The target is a bacterial polymerase beta nucleotidyltransferase domain-containing protein: MSDLKQKLQTAAPIVFEQTPVLFAYLYGSHVKGLSHPFSDLDVAIFVEGLDTKACLDLELSLALRIDENLDHVVQSEVRVLNHLPLVVKGRILGEAQLIFSRAEDKRIEFETQVRKAYFDFLPVIHQYQNTYREKALSV

The starting binder is a nanobody of 113 residues: QVQLQESGGGLVQPGGSLRLSCAASGTSIRLLTWGWYRQAPGKERELVASINFLGGTNYAESVEGRFTISRDNVKNTLYLQMNSLKPEDTAMYYCRDLGRPSWGQGTQVTVSS

Backbone model:
């Protein structure tokens, strides 16, 4: 298990409480066991209604807050989930590990909605990818 | 890189006023919860005032009614207006993002006759 995940989970209340963040996940290479010394720490957050500018400001501010709480041993990347495309949300949730939540009912609703929509959409994605692959090979 | 510059401290007589400032760069005053802490000689640091991302404020009992925390989101600056100062308000004052472990240099406030 990654030492960074445990350190982040321990710091999570300090990092995320009293912010617009409702819940947060760790995802990417550190979750999949593919990390190396230069891998970014990928964090996904779900926030209370913020505009695009506020989301960007929060992403940057929280990345710096996380890095300082982890003694700058990694660089963090923070992404707001709220308005990401369904395919991206589905991929993130497929590998995500929860590290913070202050709104469990909203988190469960979010995950249920995304997973249901993503599984309904997945056959369409595979059809498109197969068509594109066949087209490329026929050239 | 987060950088904080506290300023506005000084020597003042009892009953006087001071306005502390904390200019921040590399972070957001608007979207996080910020506070002013103080540390008197021989004492632990204590939270004096805080302002959350919704604009809600909280004050220590010892300063309520005398101190006012505020912010200027355009200048990305946090303020502490201190009125009716007492000798017991003498301390090093720090601004801080409540979610970060680091401290700035602070600004000294000294209240003496």
């Amino acid at each position: 298990m990654s030492d960074l995940k445990q350190k982040l989970q321990t710091a999570a209340p300090i990092v995320f409480e009293q912010t617009p963040v409702l819940f947060a996940y760790l995802y990417g290479s550190h979750v999949k066991g593919l990390s190396h010394p230069f891998s970014d720490l990928d964090v996904a957050i779900f926030v209370e209604g913020l505009d695009t500018k506020a989301c960007l400001d929060l992403e940057l501010s929280l990345a710096l807050r996380i890095d300082e709480n982890l003694d700058h041993v990694v660089q963090s990347e923070v992404r707001v989930l709220n308005h990401l495309p369904l395919v991206v949300k589905g991929r993130i949730l497929g590998e995500a590990q929860l590290i913070f939540s202050r709104a469990e009912d909203k988190r469960i609703e979010f995950e249920t909605q995304v997973r249901k929509a993503y599984f309904d959409f997945l056959p369409v994605i595979h059809q498109y990818q197969n068509t594109y692959r066949e087209k490329a090979l026929s050239v | 890189q987060v950088q904080l510059q506290e300023s506005g401290g000084g020597l003042v007589q009892p009953g006087g006023s001071l306005r502390l400032s904390c200019a921040a760069s590399g972070t957001s005053i608007r979207l996080l919860t910020w506070g002013w802490y103080r540390q008197a000689p021989g004492k632990e640091r204590e939270l004096v005032a805080s302002i959350n991302f919704l604009g809600g404020t909280n004050y220590a009992e010892s300063v309520e009614g005398r101190f006012t925390i505020s912010r200027d989101n355009v200048k990305n600056t946090l303020y502490l207006q201190m009125n009716s100062l007492k000798p017991e308000d003498t301390a090093m004052y720090y601004c801080r993002d409540l979610g970060r472990p680091s401290w700035g240099q602070g600004t000294q406030v000294t209240v003496s006759s």

Residues are numbered sequentially along each chain, not by an antibody scheme. All structures and binding effects described here are computed, and none has been measured.

The site is the face of a target helix, from Ala54 to Asn69, together with a neighbouring loop of Gln18, Thr19 and Pro20. The binder's CDR1 reaches both: Ser28, Arg30 and Leu31 meet the helix, Thr33 meets the loop, and Leu32 touches each. Phe53 of CDR2 lies against the loop. CDR3 covers the polar end of the helix, where binder Asp97 and Arg100 form salt bridges with target Arg65 and Glu68, respectively. Binder Val2, in the framework, touches target Leu64.

The first step is Leu32Val, and predicted affinity falls relative to the starting design. Leu32, in CDR1, rests against target Thr19 and Arg65, bridging loop and helix. With valine, no reliable placement of the binder emerges. Valine is also hydrophobic, but it is a carbon shorter and branches next to the backbone, so it probably cannot fill the same space. Leucine stays.

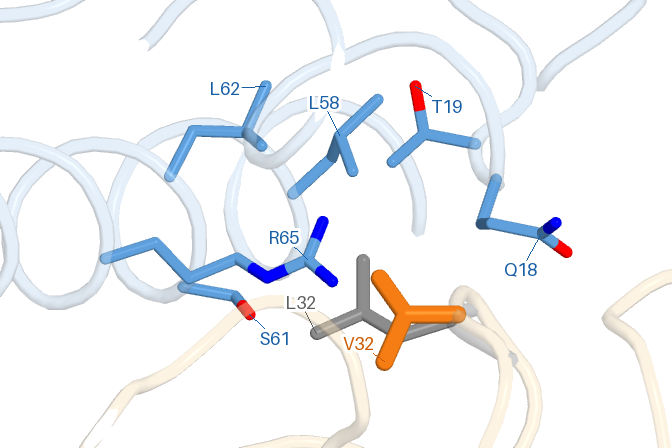
Leu32Val near target Thr19, Leu62 and Arg65, with the old side chain in gray, the new one in orange and the target's residues in blue. In every panel, a dashed line is a polar contact in that particular model; the text goes by what most predictions agree on, which may be fewer bonds.

With Phe53Ser + Pro101Asn, the binder is predicted to perform worse than the starting design. The Phe53 ring lies across target Gln18, Thr19 and Pro20, while Pro101 in CDR3 sits against target Glu68 and Asn69. Both rings give way to small polar side chains, and the binding arrangement becomes uncertain. Lost packing is a plausible cause, but the blame cannot be divided between the mutations. Neither is kept.

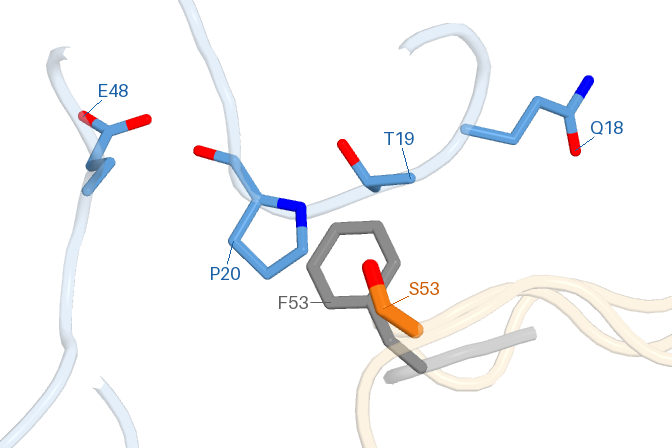
Phe53Ser beside target Gln18, Thr19 and Pro20.

Upon Thr33His, the complex is expected to form far more readily. Thr33, in CDR1, hydrogen-bonds to the backbone of target Gln18; histidine gives up that bond and lies against Gln18 instead. A flat, polar imidazole ring may cover a glutamine better than threonine can, and a hydrogen bond at an exposed site is often worth little because water could supply it anyway. This variant becomes the best design so far.

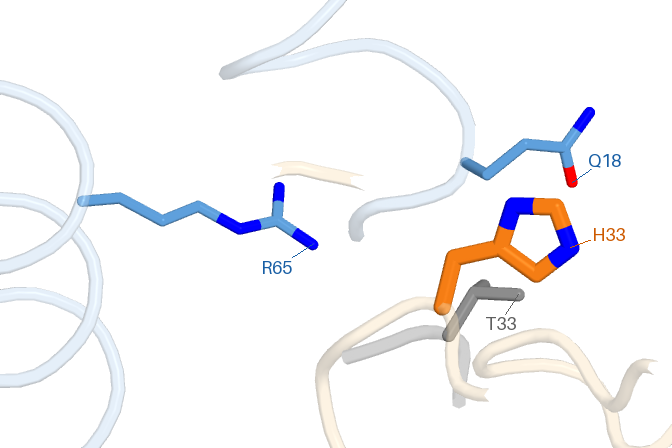
Thr33His with target Gln18 and Arg65.

For Leu32Met, computed affinity drops below that of the best design so far. Methionine keeps leucine's contact with target Arg65 and adds Ser61 and Leu62 on the helix, but lets go of Thr19 on the loop. Touching more residues need not mean fitting better. The flexible chain costs more to hold still, and it seems to abandon the bridging role. Leu32 is retained.

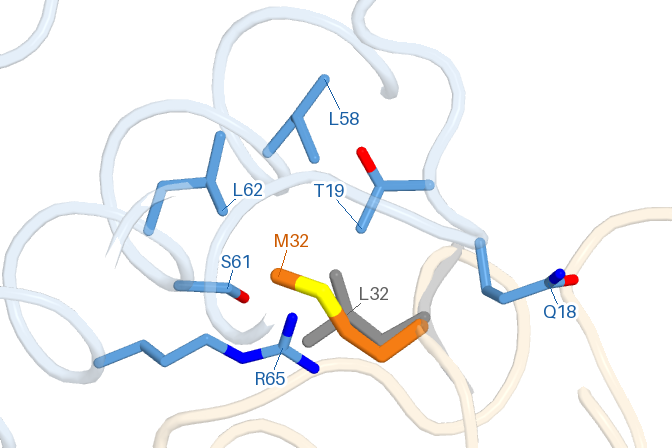
Leu32Met among target Thr19, Ser61, Leu62 and Arg65.

The Gly99Trp variant is predicted to perform far worse than the best design so far. Gly99, in CDR3, hydrogen-bonds through its backbone to target Asn69, and with tryptophan the binder has no dependable position on the target. Glycine allows close approach and backbone angles that other residues find costly, and the large indole could interfere with either. The mutation is dropped.

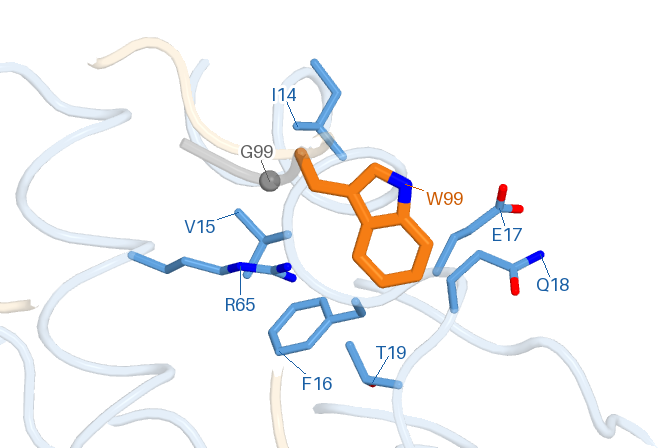
Gly99Trp laid onto the earlier design's pose, near target Ile14, Gln18, Thr19 and Arg65.

After Gly99Asp + Ser102Thr, the modelled complex forms far less readily. At stake are the Gly99 bond to target Asn69 and the hydrogen bonds that binder Ser102, also in CDR3, makes to target Glu68 through both backbone and side chain. The variant yields no trustworthy complex to inspect. Threonine keeps a hydroxyl, whereas aspartate adds bulk and charge where there was no side chain, so position 99 is the likelier culprit, though the pair cannot prove it. Both are discarded.

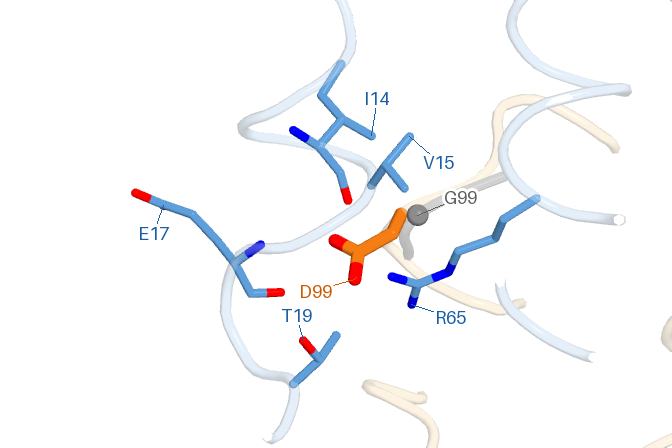
Gly99Asp laid onto the earlier design's pose, near target Ile14, Glu17 and Arg65.

With Phe53Asn, predicted affinity falls steeply, and it is no longer clear where the binder sits. This time position 53 changes alone. Aromatic rings pack well against proline, and a small amide probably cannot replace the broad face that phenylalanine offers to target Pro20 and its neighbours Gln18 and Thr19. The mutation is not adopted.

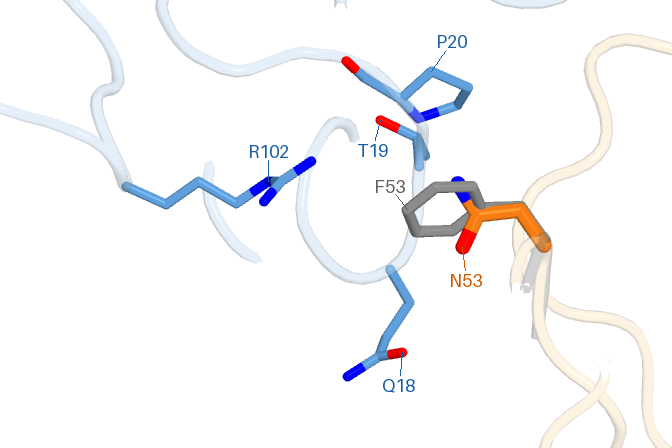
Phe53Asn laid onto the earlier design's pose, beside target Gln18, Thr19, Pro20 and Arg102.

His33Ser is expected to do far worse against the target than the best design so far. Serine still touches target Gln18 and hydrogen-bonds to its backbone, as the original threonine did. However, the histidine ring is gone, and binder Asn52 in CDR2 loses both its hydrogen bond and its packing with Gln18. His33 and Asn52 appear to hold this glutamine together, so shrinking one may disturb the other. Histidine stays.

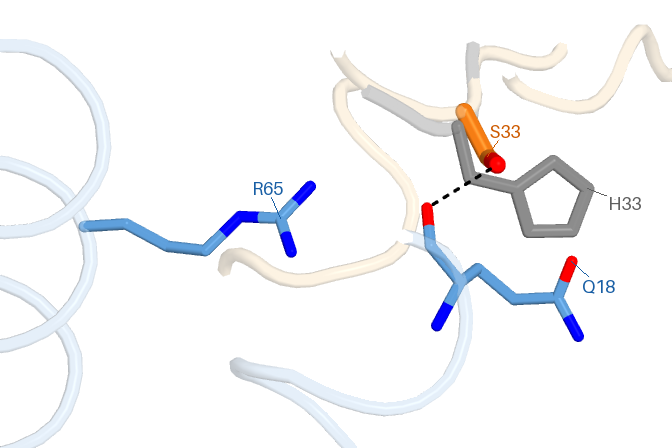
His33Ser with target Gln18 and Arg65.

Upon Phe53Tyr, the complex is predicted to form more readily. Tyrosine preserves the ring's contacts with target Gln18, Thr19 and Pro20, and it also reaches target Glu48 and hydrogen-bonds to both Glu48 and Arg102. A hydroxyl can donate and accept hydrogen bonds, which suits a rim bearing both an acid and a base. The gain probably comes from adding these partners without sacrificing the packing. This is the new best design so far, carrying Thr33His + Phe53Tyr.

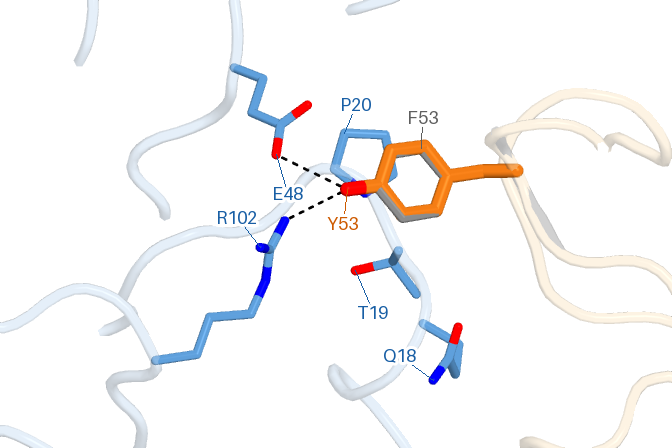
Phe53Tyr with target Gln18, Thr19, Pro20, Glu48 and Arg102.

For His33Thr, which restores the original residue, computed affinity falls. Threonine touches target Gln18 and regains the bond to its backbone. Nearby, binder Tyr53 picks up a hydrogen bond to the backbone of target Thr19 but loses its packing against Glu48. The extra bonds do not compensate, which supports the inference that coverage by the histidine ring matters more here. His33 is kept.

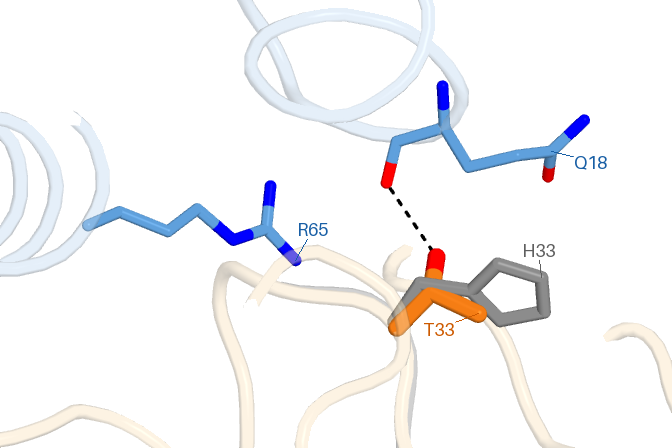
His33Thr with target Gln18 and Arg65.

The Thr27Ser + Tyr53Glu variant is predicted to perform far worse than the best design so far, and its placement on the target is unresolved. Thr27, in CDR1, only grazes target Ser61, whereas Tyr53 covers the loop and bonds to Glu48 and Arg102. Glutamate might pair with that arginine, but it removes the ring and brings a negative charge near Glu48. Given Phe53Asn, position 53 is the stronger suspect, although Thr27Ser is not tested alone. Neither mutation is carried forward.

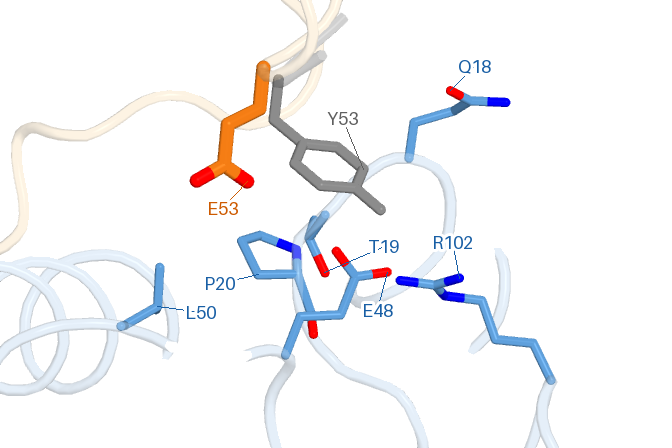
Tyr53Glu laid onto the earlier design's pose, near target Gln18, Pro20, Glu48 and Arg102.

With Gly99Leu, the modelled complex forms far less readily. No convincing arrangement replaces the one in which Gly99 bonds to target Asn69. Aromatic, acidic and aliphatic replacements have now all fared badly, the acidic one alongside another mutation. This suggests that the trouble is having a side chain here at all, through crowding or a distorted CDR3. Glycine remains.

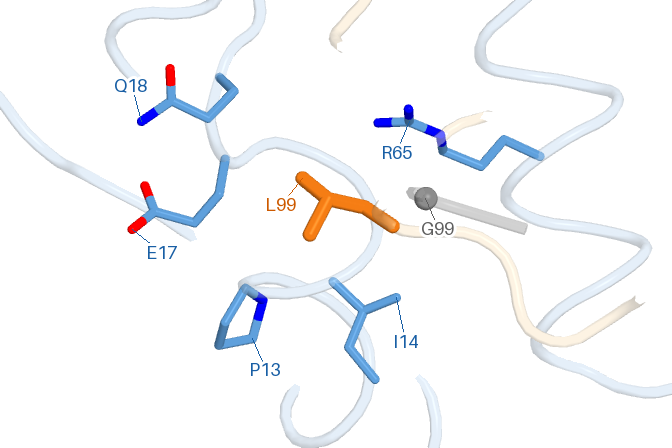
Gly99Leu near target Ile14, Glu17, Gln18 and Arg65.

For Gly26Arg + Ser28Thr, both in CDR1, predicted affinity rises. Gly26 only brushes target Leu64, and arginine makes similarly faint contact with Leu64 and Ser61. Thr28 keeps the backbone hydrogen bond that serine made to target Ser61. These contacts do not explain the gain. Either mutation might stiffen CDR1 in a useful shape, but neither can be credited alone. Both join the best design so far.

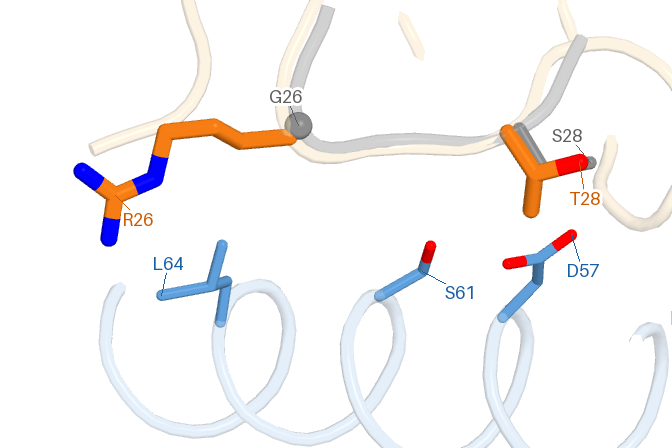
Gly26Arg + Ser28Thr beside target Asp57, Ser61 and Leu64.

Asn58Thr is expected to perform on par with the best design so far. Neither residue at this CDR2 position makes a lasting contact with the target, so a neutral result is reasonable. Elsewhere, binder Ser102 loses its backbone bond to target Glu68, without evident cost. With nothing gained, Asn58 stays.

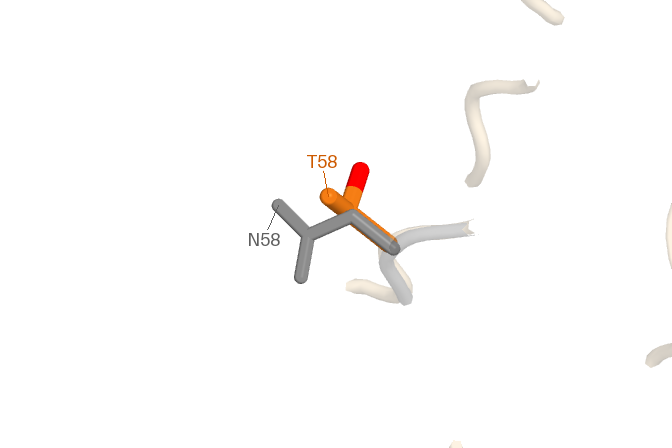
Asn58Thr, with no target residue close enough to be drawn.

Upon Ser102Gly in the binder, the complex is predicted to form less readily. Serine holds target Glu68 through its backbone and its hydroxyl, while glycine keeps no stable contact. Since the backbone bond vanished harmlessly in the previous step, the hydroxyl, a good donor to a carboxylate, may be the more valuable part. Glycine could also loosen CDR3. Serine is retained.

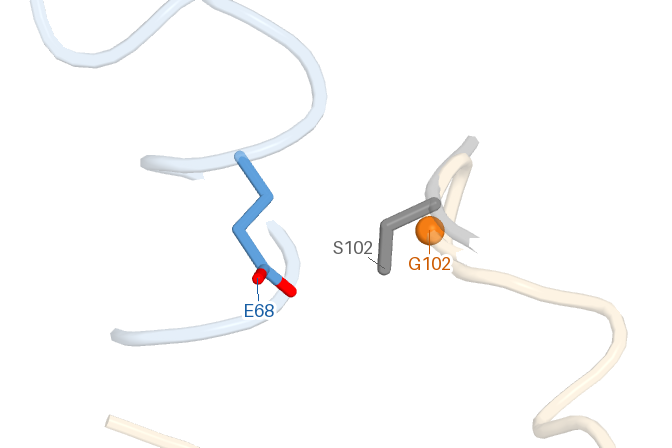
Binder Ser102Gly beside target Glu68.

With Thr28Ile + Leu32Met, computed affinity falls. Ile28 keeps the backbone bond to target Ser61 and adds contact with Asp57, while Met32 again trades target Thr19 for Ser61 and Leu62. Binder Leu31 leaves target Ala54 and Leu58 for Pro20, and binder Asn52 loses its hydrogen bond to Gln18. Leu32Met was already unfavorable alone and could account for the decline, so isoleucine's own effect is unknown. Both are set aside.

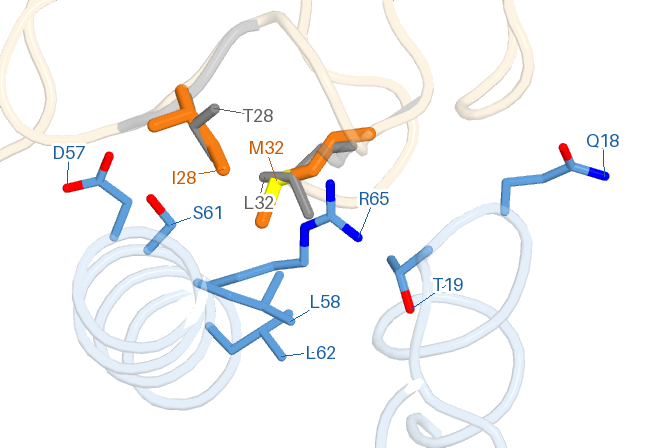
Thr28Ile + Leu32Met among target Thr19, Asp57, Ser61, Leu62 and Arg65.

The Thr27Asn + Pro101Tyr variant is predicted to do far worse than the best design so far. Asn27 loses threonine's faint contact with target Ser61. Tyr101 touches target Glu68 and gains a backbone bond to it, but lacks proline's contact with Asn69. The whole binder shifts, and its Val2 comes away from target Leu64. Replacing a compact, rigid proline with a bulky ring could cause this, though Asn27 may contribute. Neither is kept.

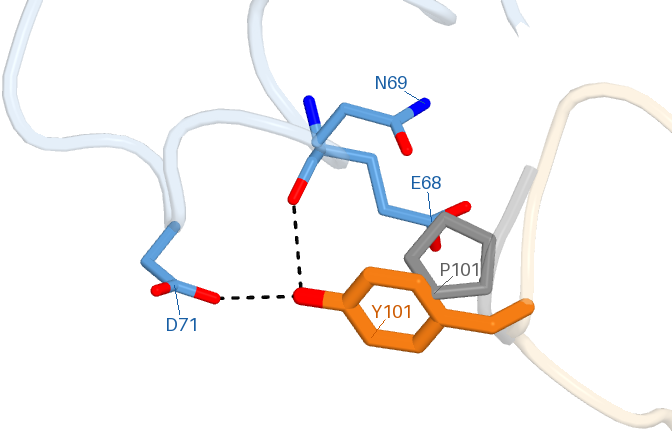
Pro101Tyr near target Glu68, Asn69 and Asp71.

After Pro101Ser alone, the modelled complex forms less readily. Unlike proline, serine has a backbone NH, and a backbone hydrogen bond to target Glu68 appears, but the packing against Glu68 and Asn69 is lost. Proline's snug fit and its restraint on CDR3 seem to be worth more than that bond, consistent with the paired asparagine and tyrosine variants. Proline stays.

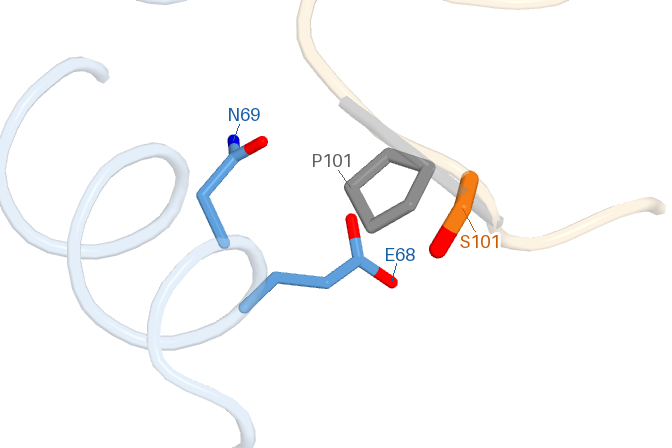
Pro101Ser beside target Glu68 and Asn69.

The best design overall carries Gly26Arg + Ser28Thr + Thr33His + Phe53Tyr. It is predicted to bind far better than the starting design, and its interface is modelled with confidence.

Its sequence is: QVQLQESGGGLVQPGGSLRLSCAASRTTIRLLHWGWYRQAPGKERELVASINYLGGTNYAESVEGRFTISRDNVKNTLYLQMNSLKPEDTAMYYCRDLGRPSWGQGTQVTVSS

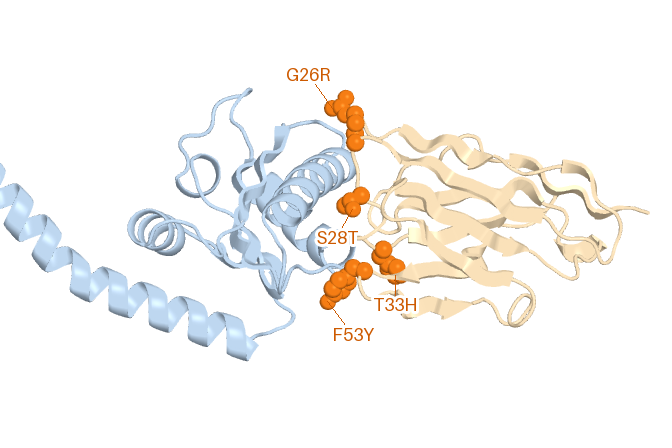
The whole final complex, with the target in pale blue, the binder in pale orange and the side chains that differ from the start as orange spheres.

On the target's Gln18 to Pro20 loop, the predictions favor rings: binder His33 against Gln18, helped by Asn52, and an aromatic residue at 53. Tyrosine does best there, and its bond to target Arg102 persists in the final model, whereas its contact with Glu48 does not. Between loop and helix they favor leucine at 32 over valine or methionine. Binder Leu31 and Val2 supply further hydrophobic contact with the helix, and Thr28 a backbone bond to target Ser61. Arg26 and Thr28 are supported only as a pair.

At the polar end of the helix, the predictions favor the original CDR3: glycine at 99, proline at 101 and serine at 102 to bond with target Glu68. The salt bridges from binder Asp97 and Arg100 to target Arg65 and Glu68 persist, though no mutation tests them. The changes to avoid are adding a side chain at 99, putting small polar residues at 33 or 53, and giving up close packing to gain a hydrogen bond.